Engineer: The starting design is a 63-residue minibinder against a TtsA-like glycoside hydrolase family 108 domain-containing protein from Burkholderiaceae.

Target: MDNFTRAFLLVVGIEAGLSMDPEDPGNWTGGTQGVGVLKGTKYGISAKAYPNLDIANLTLDDAEAIYRRDYWGAVSGDALPWVFALLTFDCAVNQGQPTARVTLQQALGVAVDGNIGPVTLAAARKATTWHAARLMTLRMRRYMTLPGWAHDGDGWMNRCFLICLNQSQTPQG

Starting binder: MMKKYIDIVLSLTPRENVKEGKKQLKEAIKNGGSETMVLFWKFVIMVGEANKDSKSSLKDLKF

This is the structural model for those sequences.
Amino acid sequence: MDNFTRAFLLVVGIEAGLSMDPEDPGNWTGGTQGVGVLKGTKYGISAKAYPNLDIANLTLDDAEAIYRRDYWGAVSGDALPWVFALLTFDCAVNQGQPTARVTLQQALGVAVDGNIGPVTLAAARKATTWHAARLMTLRMRRYMTLPGWAHDGDGWMNRCFLICLNQSQTPQG
Amino acid sequence: MMKKYIDIVLSLTPRENVKEGKKQLKEAIKNGGSETMVLFWKFVIMVGEANKDSKSSLKDLKF
Repeated sequence: MDNFTRAFLLVVGIEAGLSMDPEDPGNWTGGTQGVGVLKGTKYGISAKAYPNLDIANLTLDDAEAIYRRDYWGAVSGDALPWVFALLTFDCAVNQGQPTARVTLQQALGVAVDGNIGPVTLAAARKATTWHAARLMTLRMRRYMTLPGWAHDGDGWMNRCFLICLNQSQTPQG
Repeated sequence: MMKKYIDIVLSLTPRENVKEGKKQLKEAIKNGGSETMVLFWKFVIMVGEANKDSKSSLKDLKF
């Protein structure tokens, strides 16, 4: 099983099934409550992010292809060591791809330019689990600055903790 | 409140984080703290124990 498939199964295992909550702006194709069509979110893939996608009928294979192309690829997941690939990928899914690249670089103590190049990759190969802890701590600090923290912050934080706890039970990390 | 605790975790070494995390976890359970706070301190203890040989805080960690 390749690293993407492992990471995808861990990330999808945290996401709920189809959500059709009309008060969630992400469930509307227009990205705002009541704007466009209420299509929901499934496997963490939202109608806001993919307004032309048939969310309710997404298969796991469809979700895998989207995450590999648009999230794993955006953080150079294939070139990162497992622990940093997993954590940066999950950050990309939940906080966006540019934020994930910057957060990785901050955690590694390299130049923060948002580009995962040879310097960032070399630092990641030498990094320890204490650098991974820094990545997760920085990610948690960022959540506290976002709109919606008061309403959704517990859910966002619990996701971070569950990813780390599940990864620690997988001996390759 | 969580920001304060995150800033503390960033400033402590792994061993210091284990000690602080155990203290704070006990207090959170005793005082009916939220599930989020309980999970946070469990995370802090876990990563601190995994890295006890490091003598650097997260914010001071060099490459």

How does it sit?

Analyst: The binder's first and third helices lie against a largely helical target surface that includes Met140, Arg141, Met144 and Phe161. Its C-terminal loop runs past target Trp130, His131 and Arg134. These structures, and every change in binding we discuss, are predictions rather than measurements.

Engineer: What do V9P and F63L do together?

Analyst: Binder Val9, in the first helix, grazes target Thr137, while the terminal Phe63 rests on target Ala123, Lys126, Ala127 and His131. Predicted affinity is essentially unchanged, so the start remains the working design. Pro9 has no stable contact, Leu63 misses Lys126, and the third helix loses some contacts. The substitutions could be neutral or could offset each other.

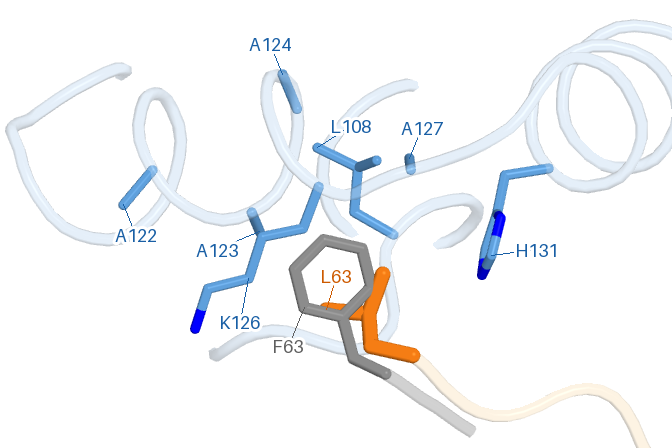
F63L near target Ala123, Lys126, Ala127 and His131, with the old side chain gray, the new one orange and target residues blue. Each close-up shows one of several predicted models, with close polar atoms joined by dashes; the text goes by what most predictions agree on, which may be fewer bonds.

Engineer: And F43L?

Analyst: Binder Phe43, in the third helix, sits among target Met136, Met140, Phe161 and Cys164. Leucine is predicted to impair binding. No reliable pose emerges, but a smaller side chain may underfill this hydrophobic patch.

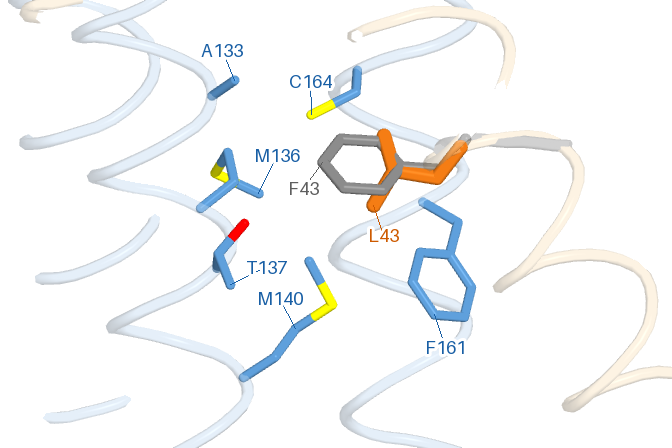
F43L overlaid on the earlier pose, with target Met136, Met140, Phe161 and Cys164.

Engineer: What about S57F?

Analyst: Ser57, in the binder's loop, only brushes target Trp130. Predicted affinity falls. The binder's placement becomes uncertain, and so slight a contact explains little. The loop may accommodate a bulky ring poorly.

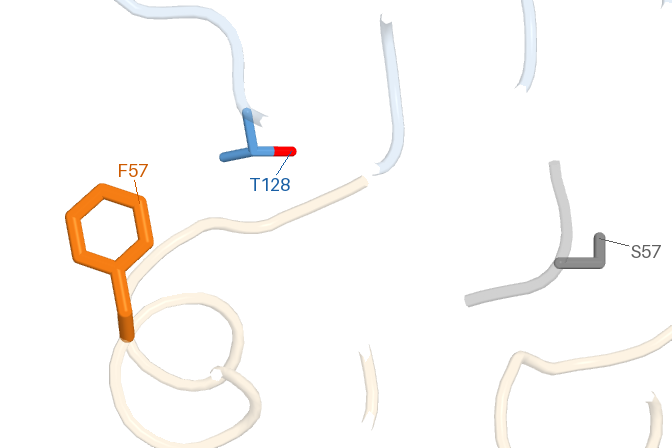
S57F overlaid on the earlier pose, near target Thr128.

Engineer: And next door, L58F?

Analyst: Binder Leu58 lies against target Trp130, Ala133 and Arg134, with a backbone hydrogen bond to the arginine. This substitution is predicted to impair binding. There is no dependable pose, though a rigid ring may not fit where branched leucine does.

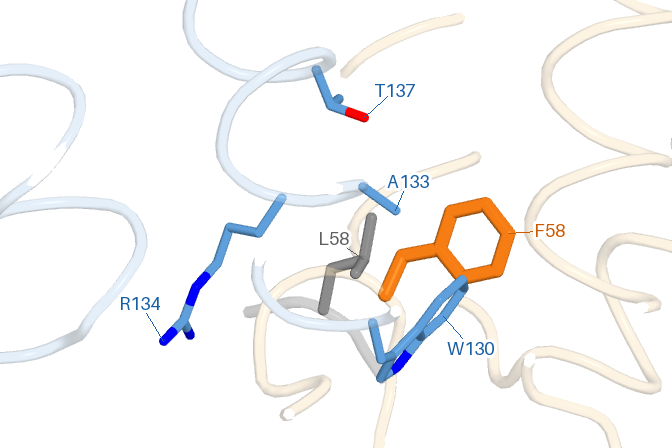
L58F overlaid on the earlier pose, with target Trp130, Ala133 and Arg134.

Engineer: What does F63L do alone?

Analyst: It replaces the ring that meets target Ala123, Lys126, Ala127 and His131. Predicted affinity rises sharply, and this becomes the working design. Leu63 keeps the same partners, so the gain may reflect a better fit beside the small alanines. It also suggests that V9P cancelled the benefit earlier, perhaps by disturbing the first helix.

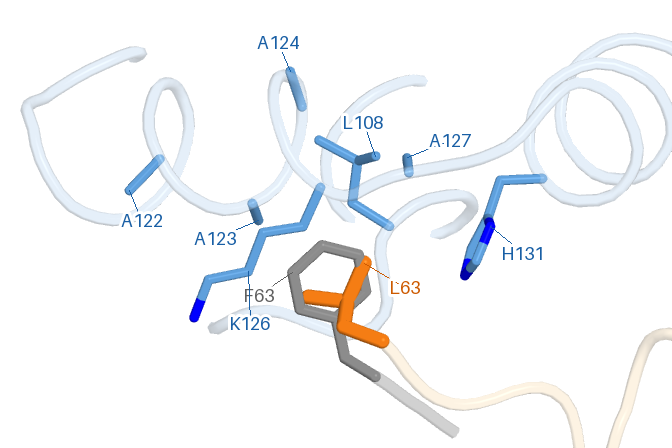
F63L beside target Ala123, Lys126, Ala127 and His131.

Engineer: How about adding M2Y and E35K?

Analyst: Binder Met2, in the first helix, touches target Met144, Trp149 and Met157, while Glu35 in the binder's third helix has no regular partner. The pair is predicted to impair binding. Tyr2 keeps those neighbours and Lys35 stays unengaged, so the contacts reveal neither the cause nor which substitution is responsible.

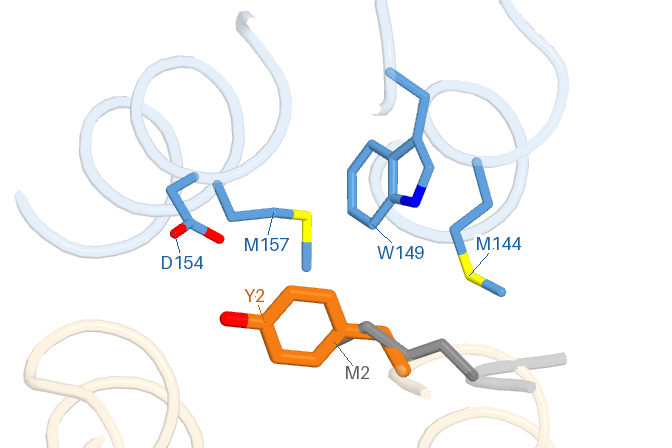
M2Y among target Met144, Trp149 and Met157.

Engineer: What happens with L61M?

Analyst: Leu61, in the binder's loop, nestles against target Trp130, His131 and Arg134, and its backbone hydrogen-bonds to Arg134. Predicted affinity falls steeply. Met61 retains the packing but loses that bond, suggesting that leucine's shape helps position the backbone.

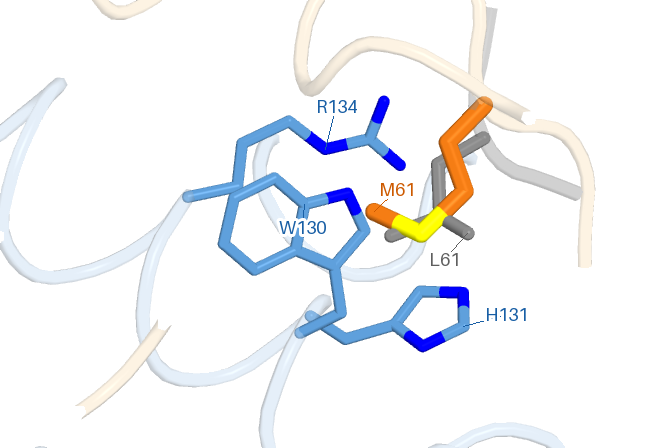
L61M beside target Trp130, His131 and Arg134.

Engineer: And V47F?

Analyst: Binder Val47, in the third helix, contacts target Trp130 and Ala133. Phenylalanine is predicted to improve binding, and V47F joins F63L in the working design. The ring also reaches target Thr129, Ala132 and Cys164, probably filling space that valine leaves open. Binder Asn17, Leu39 and Lys42 gain contacts with target Trp130, Leu162 and Leu165 respectively, although binder Thr36 loses its hydrogen bond to target Asp154.

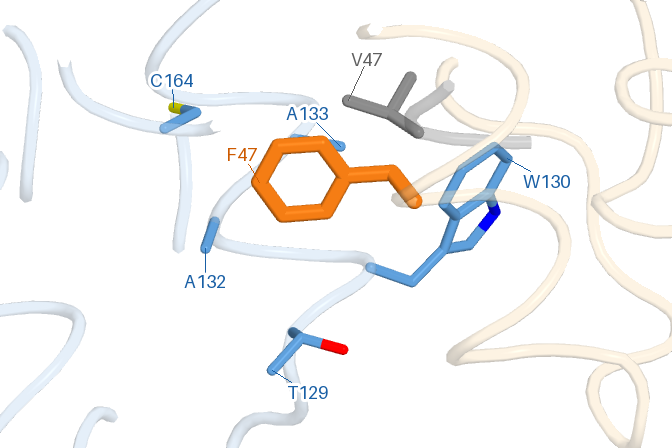
V47F among target Thr129, Trp130, Ala132, Ala133 and Cys164.

Engineer: What does S56I do?

Analyst: Ser56, in the binder's loop, makes a backbone hydrogen bond to target Trp130. Predicted affinity falls markedly. The bond survives, and binder Leu61 even gains packing against target Arg134, so the contacts do not explain the loss. A beta-branched side chain might strain the loop.

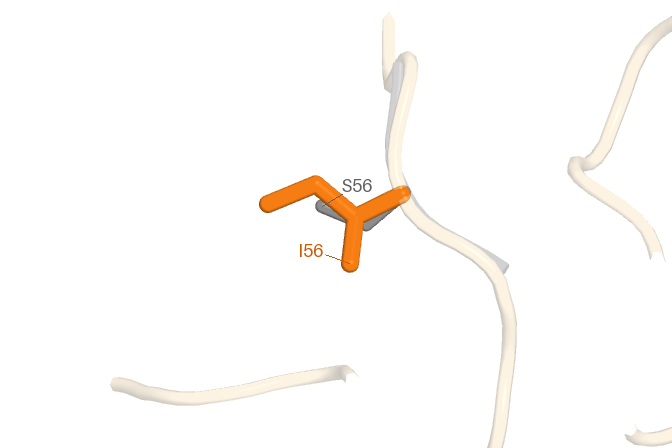
S56I, with no target residue near enough to be drawn.

Engineer: What about N17R with L61F?

Analyst: Binder Asn17, in the second helix, leans on target Trp130. Binder Leu61 touches target Trp130 and His131, and its backbone bonds to Arg134. Together the substitutions are predicted to impair binding severely. The complex cannot be placed with confidence. Crowding around Trp130 is plausible, but either change could cause it.

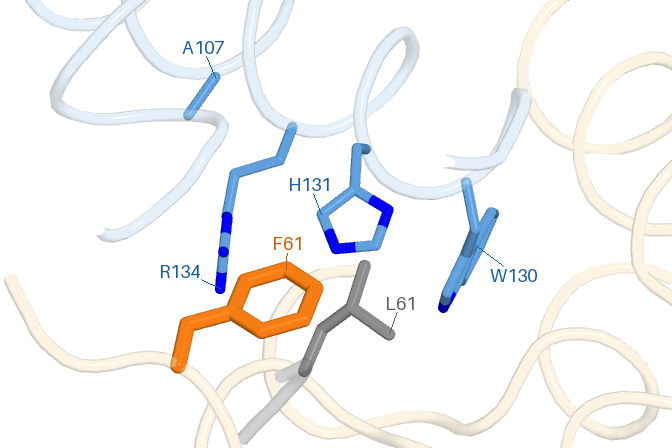
L61F overlaid on the earlier pose, with target Trp130, His131 and Arg134.

Engineer: And E35P?

Analyst: In the working design, binder Glu35 just skims target Asn158. Predicted affinity falls. Pro35 has no lasting contact, while binder Ile6 picks up target Met140. That hardly accounts for the result, which may instead come from proline constraining the third helix.

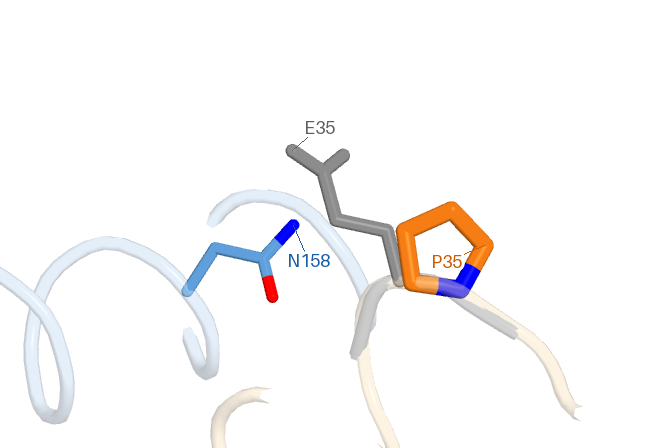
E35P near target Asn158.

Engineer: How do K3N and L10K fare?

Analyst: Both are in the binder's first helix, where Lys3 lies against target Met144 and Leu10 against target Arg141. Predicted affinity falls a long way, and no trustworthy pose remains. Lys10 might repel the arginine, but its effect cannot be separated from that of shortening Lys3.

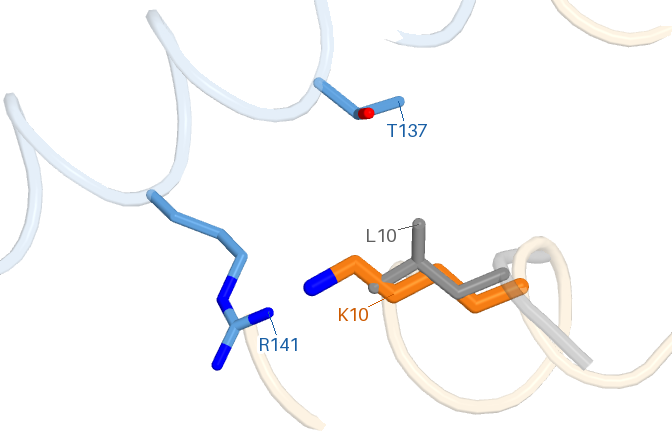
L10K overlaid on the earlier pose, with target Thr137 and Arg141.

Engineer: What about F43N?

Analyst: This replaces the binder ring lying among target Met136, Met140, Phe161 and Cys164. It is predicted to impair binding greatly. The pose is again uncertain. With leucine also unfavourable, the patch seems to need both bulk and hydrophobicity, and asparagine offers neither.

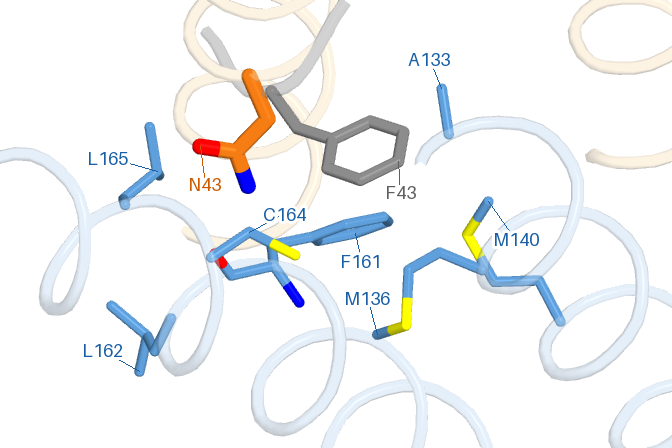
F43N overlaid on the earlier pose, with target Met136, Met140, Phe161 and Cys164.

Engineer: And L10E with K62H?

Analyst: Binder Leu10 rests on target Arg141, and Lys62 in the binder's loop scarcely reaches target His131. Predicted affinity rises, so both enter the working design. Glu10 forms a salt bridge with Arg141 and both touches and hydrogen-bonds to target Thr137. His62 stays peripheral, and binder Asn17 leaves target Trp130. The new polar contacts offer a plausible explanation, though neither substitution is seen alone.

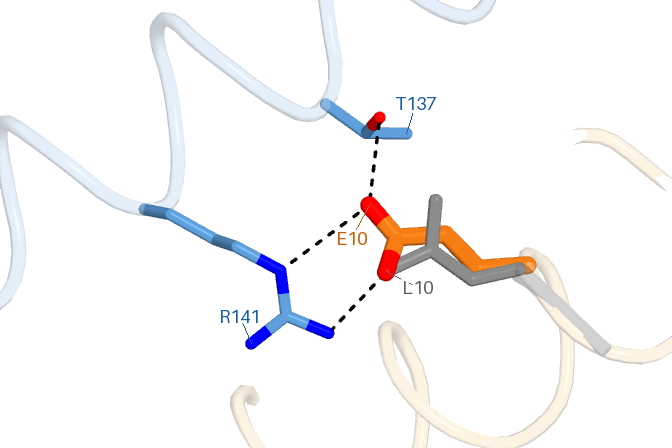
L10E beside target Thr137 and Arg141.

Engineer: What does F47E do?

Analyst: Binder Phe47 spans target Thr129, Trp130, Ala132, Ala133 and Cys164. Glutamate is predicted to impair binding. It keeps only Trp130 and Ala133, the latter now also touched by binder Phe43. The likely cost is reduced coverage and a charge in a mostly nonpolar site.

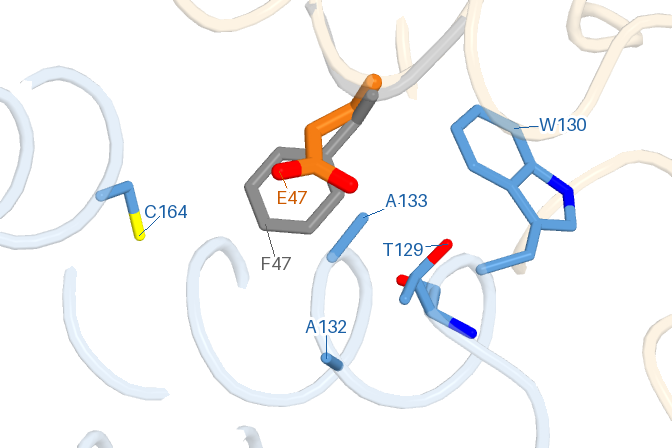
F47E among target Thr129, Trp130, Ala132, Ala133 and Cys164.

Engineer: How about P14I?

Analyst: Binder Pro14, in the second helix, sits against target Trp130. Predicted affinity falls sharply. Ile14 still meets the tryptophan, and some contacts appear elsewhere, but binder Glu10, Phe43 and Met46 lose packing with target Thr137, Met140 and Cys164 respectively. Proline may help set the arrangement of the helices.

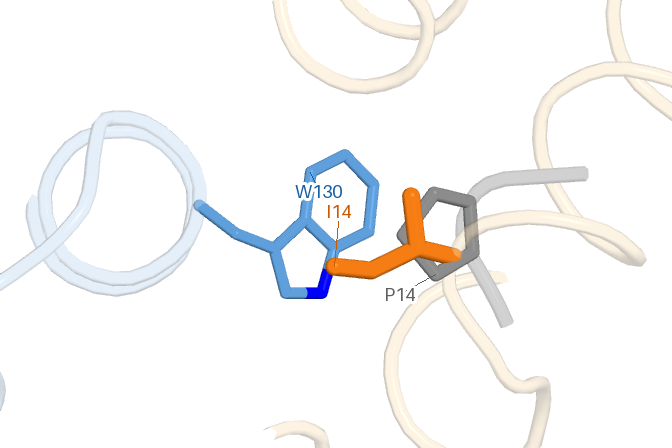
P14I beside target Trp130.

Engineer: And L61H?

Analyst: Binder Leu61 contacts target Trp130, His131 and Arg134, with its backbone bond in place. Histidine is predicted to impair binding heavily. It holds no consistent contact, and binder Leu63 comes away from target Ala123, Lys126 and Ala127. Leucine at 61 probably anchors the end of the loop.

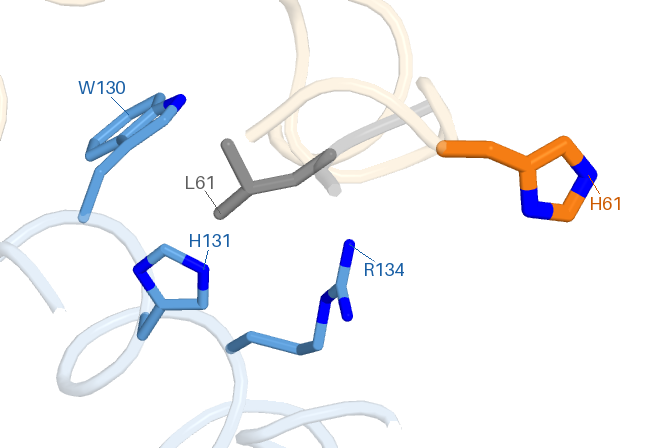
L61H near target Trp130, His131 and Arg134.

Engineer: Which design is best overall?

Analyst: The one carrying L10E, V47F, K62H and F63L. Its predicted binding is far better than the start's, and its interface is modelled with confidence.

Final binder: MMKKYIDIVESLTPRENVKEGKKQLKEAIKNGGSETMVLFWKFVIMFGEANKDSKSSLKDLHL

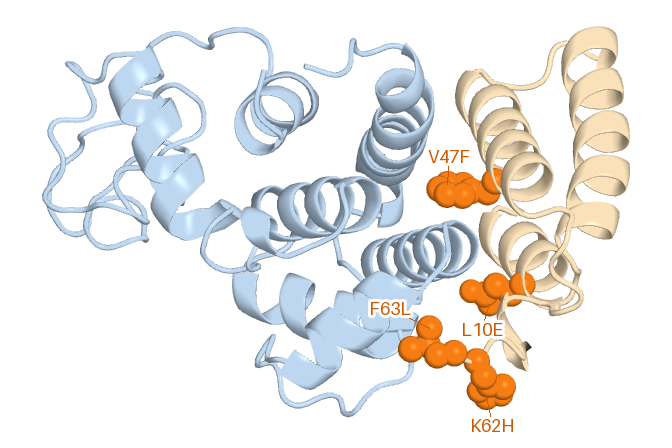
The final complex, with the target pale blue, the binder pale orange and side chains that differ from the start as orange spheres.

Engineer: What does this target want from a binder?

Analyst: The predictions favour aromatic bulk on the binder's third helix: Phe43 against target Met136, Met140 and Phe161, and Phe47 reaching from target Trp130 to Cys164. In the binder's loop they favour leucine at 58, 61 and 63, with backbone hydrogen bonds to target Trp130 and Arg134. Binder Asp7 and Glu10 complement target Arg141, although the evidence for an acid at 10 comes from paired substitutions.

They also favour keeping binder Pro14 and the small serines at 56 and 57. They argue against smaller or polar side chains at 43 and 47, rings in place of the loop leucines, methionine at 61, proline at 35 and probably at 9, and possibly a positive charge facing target Arg141.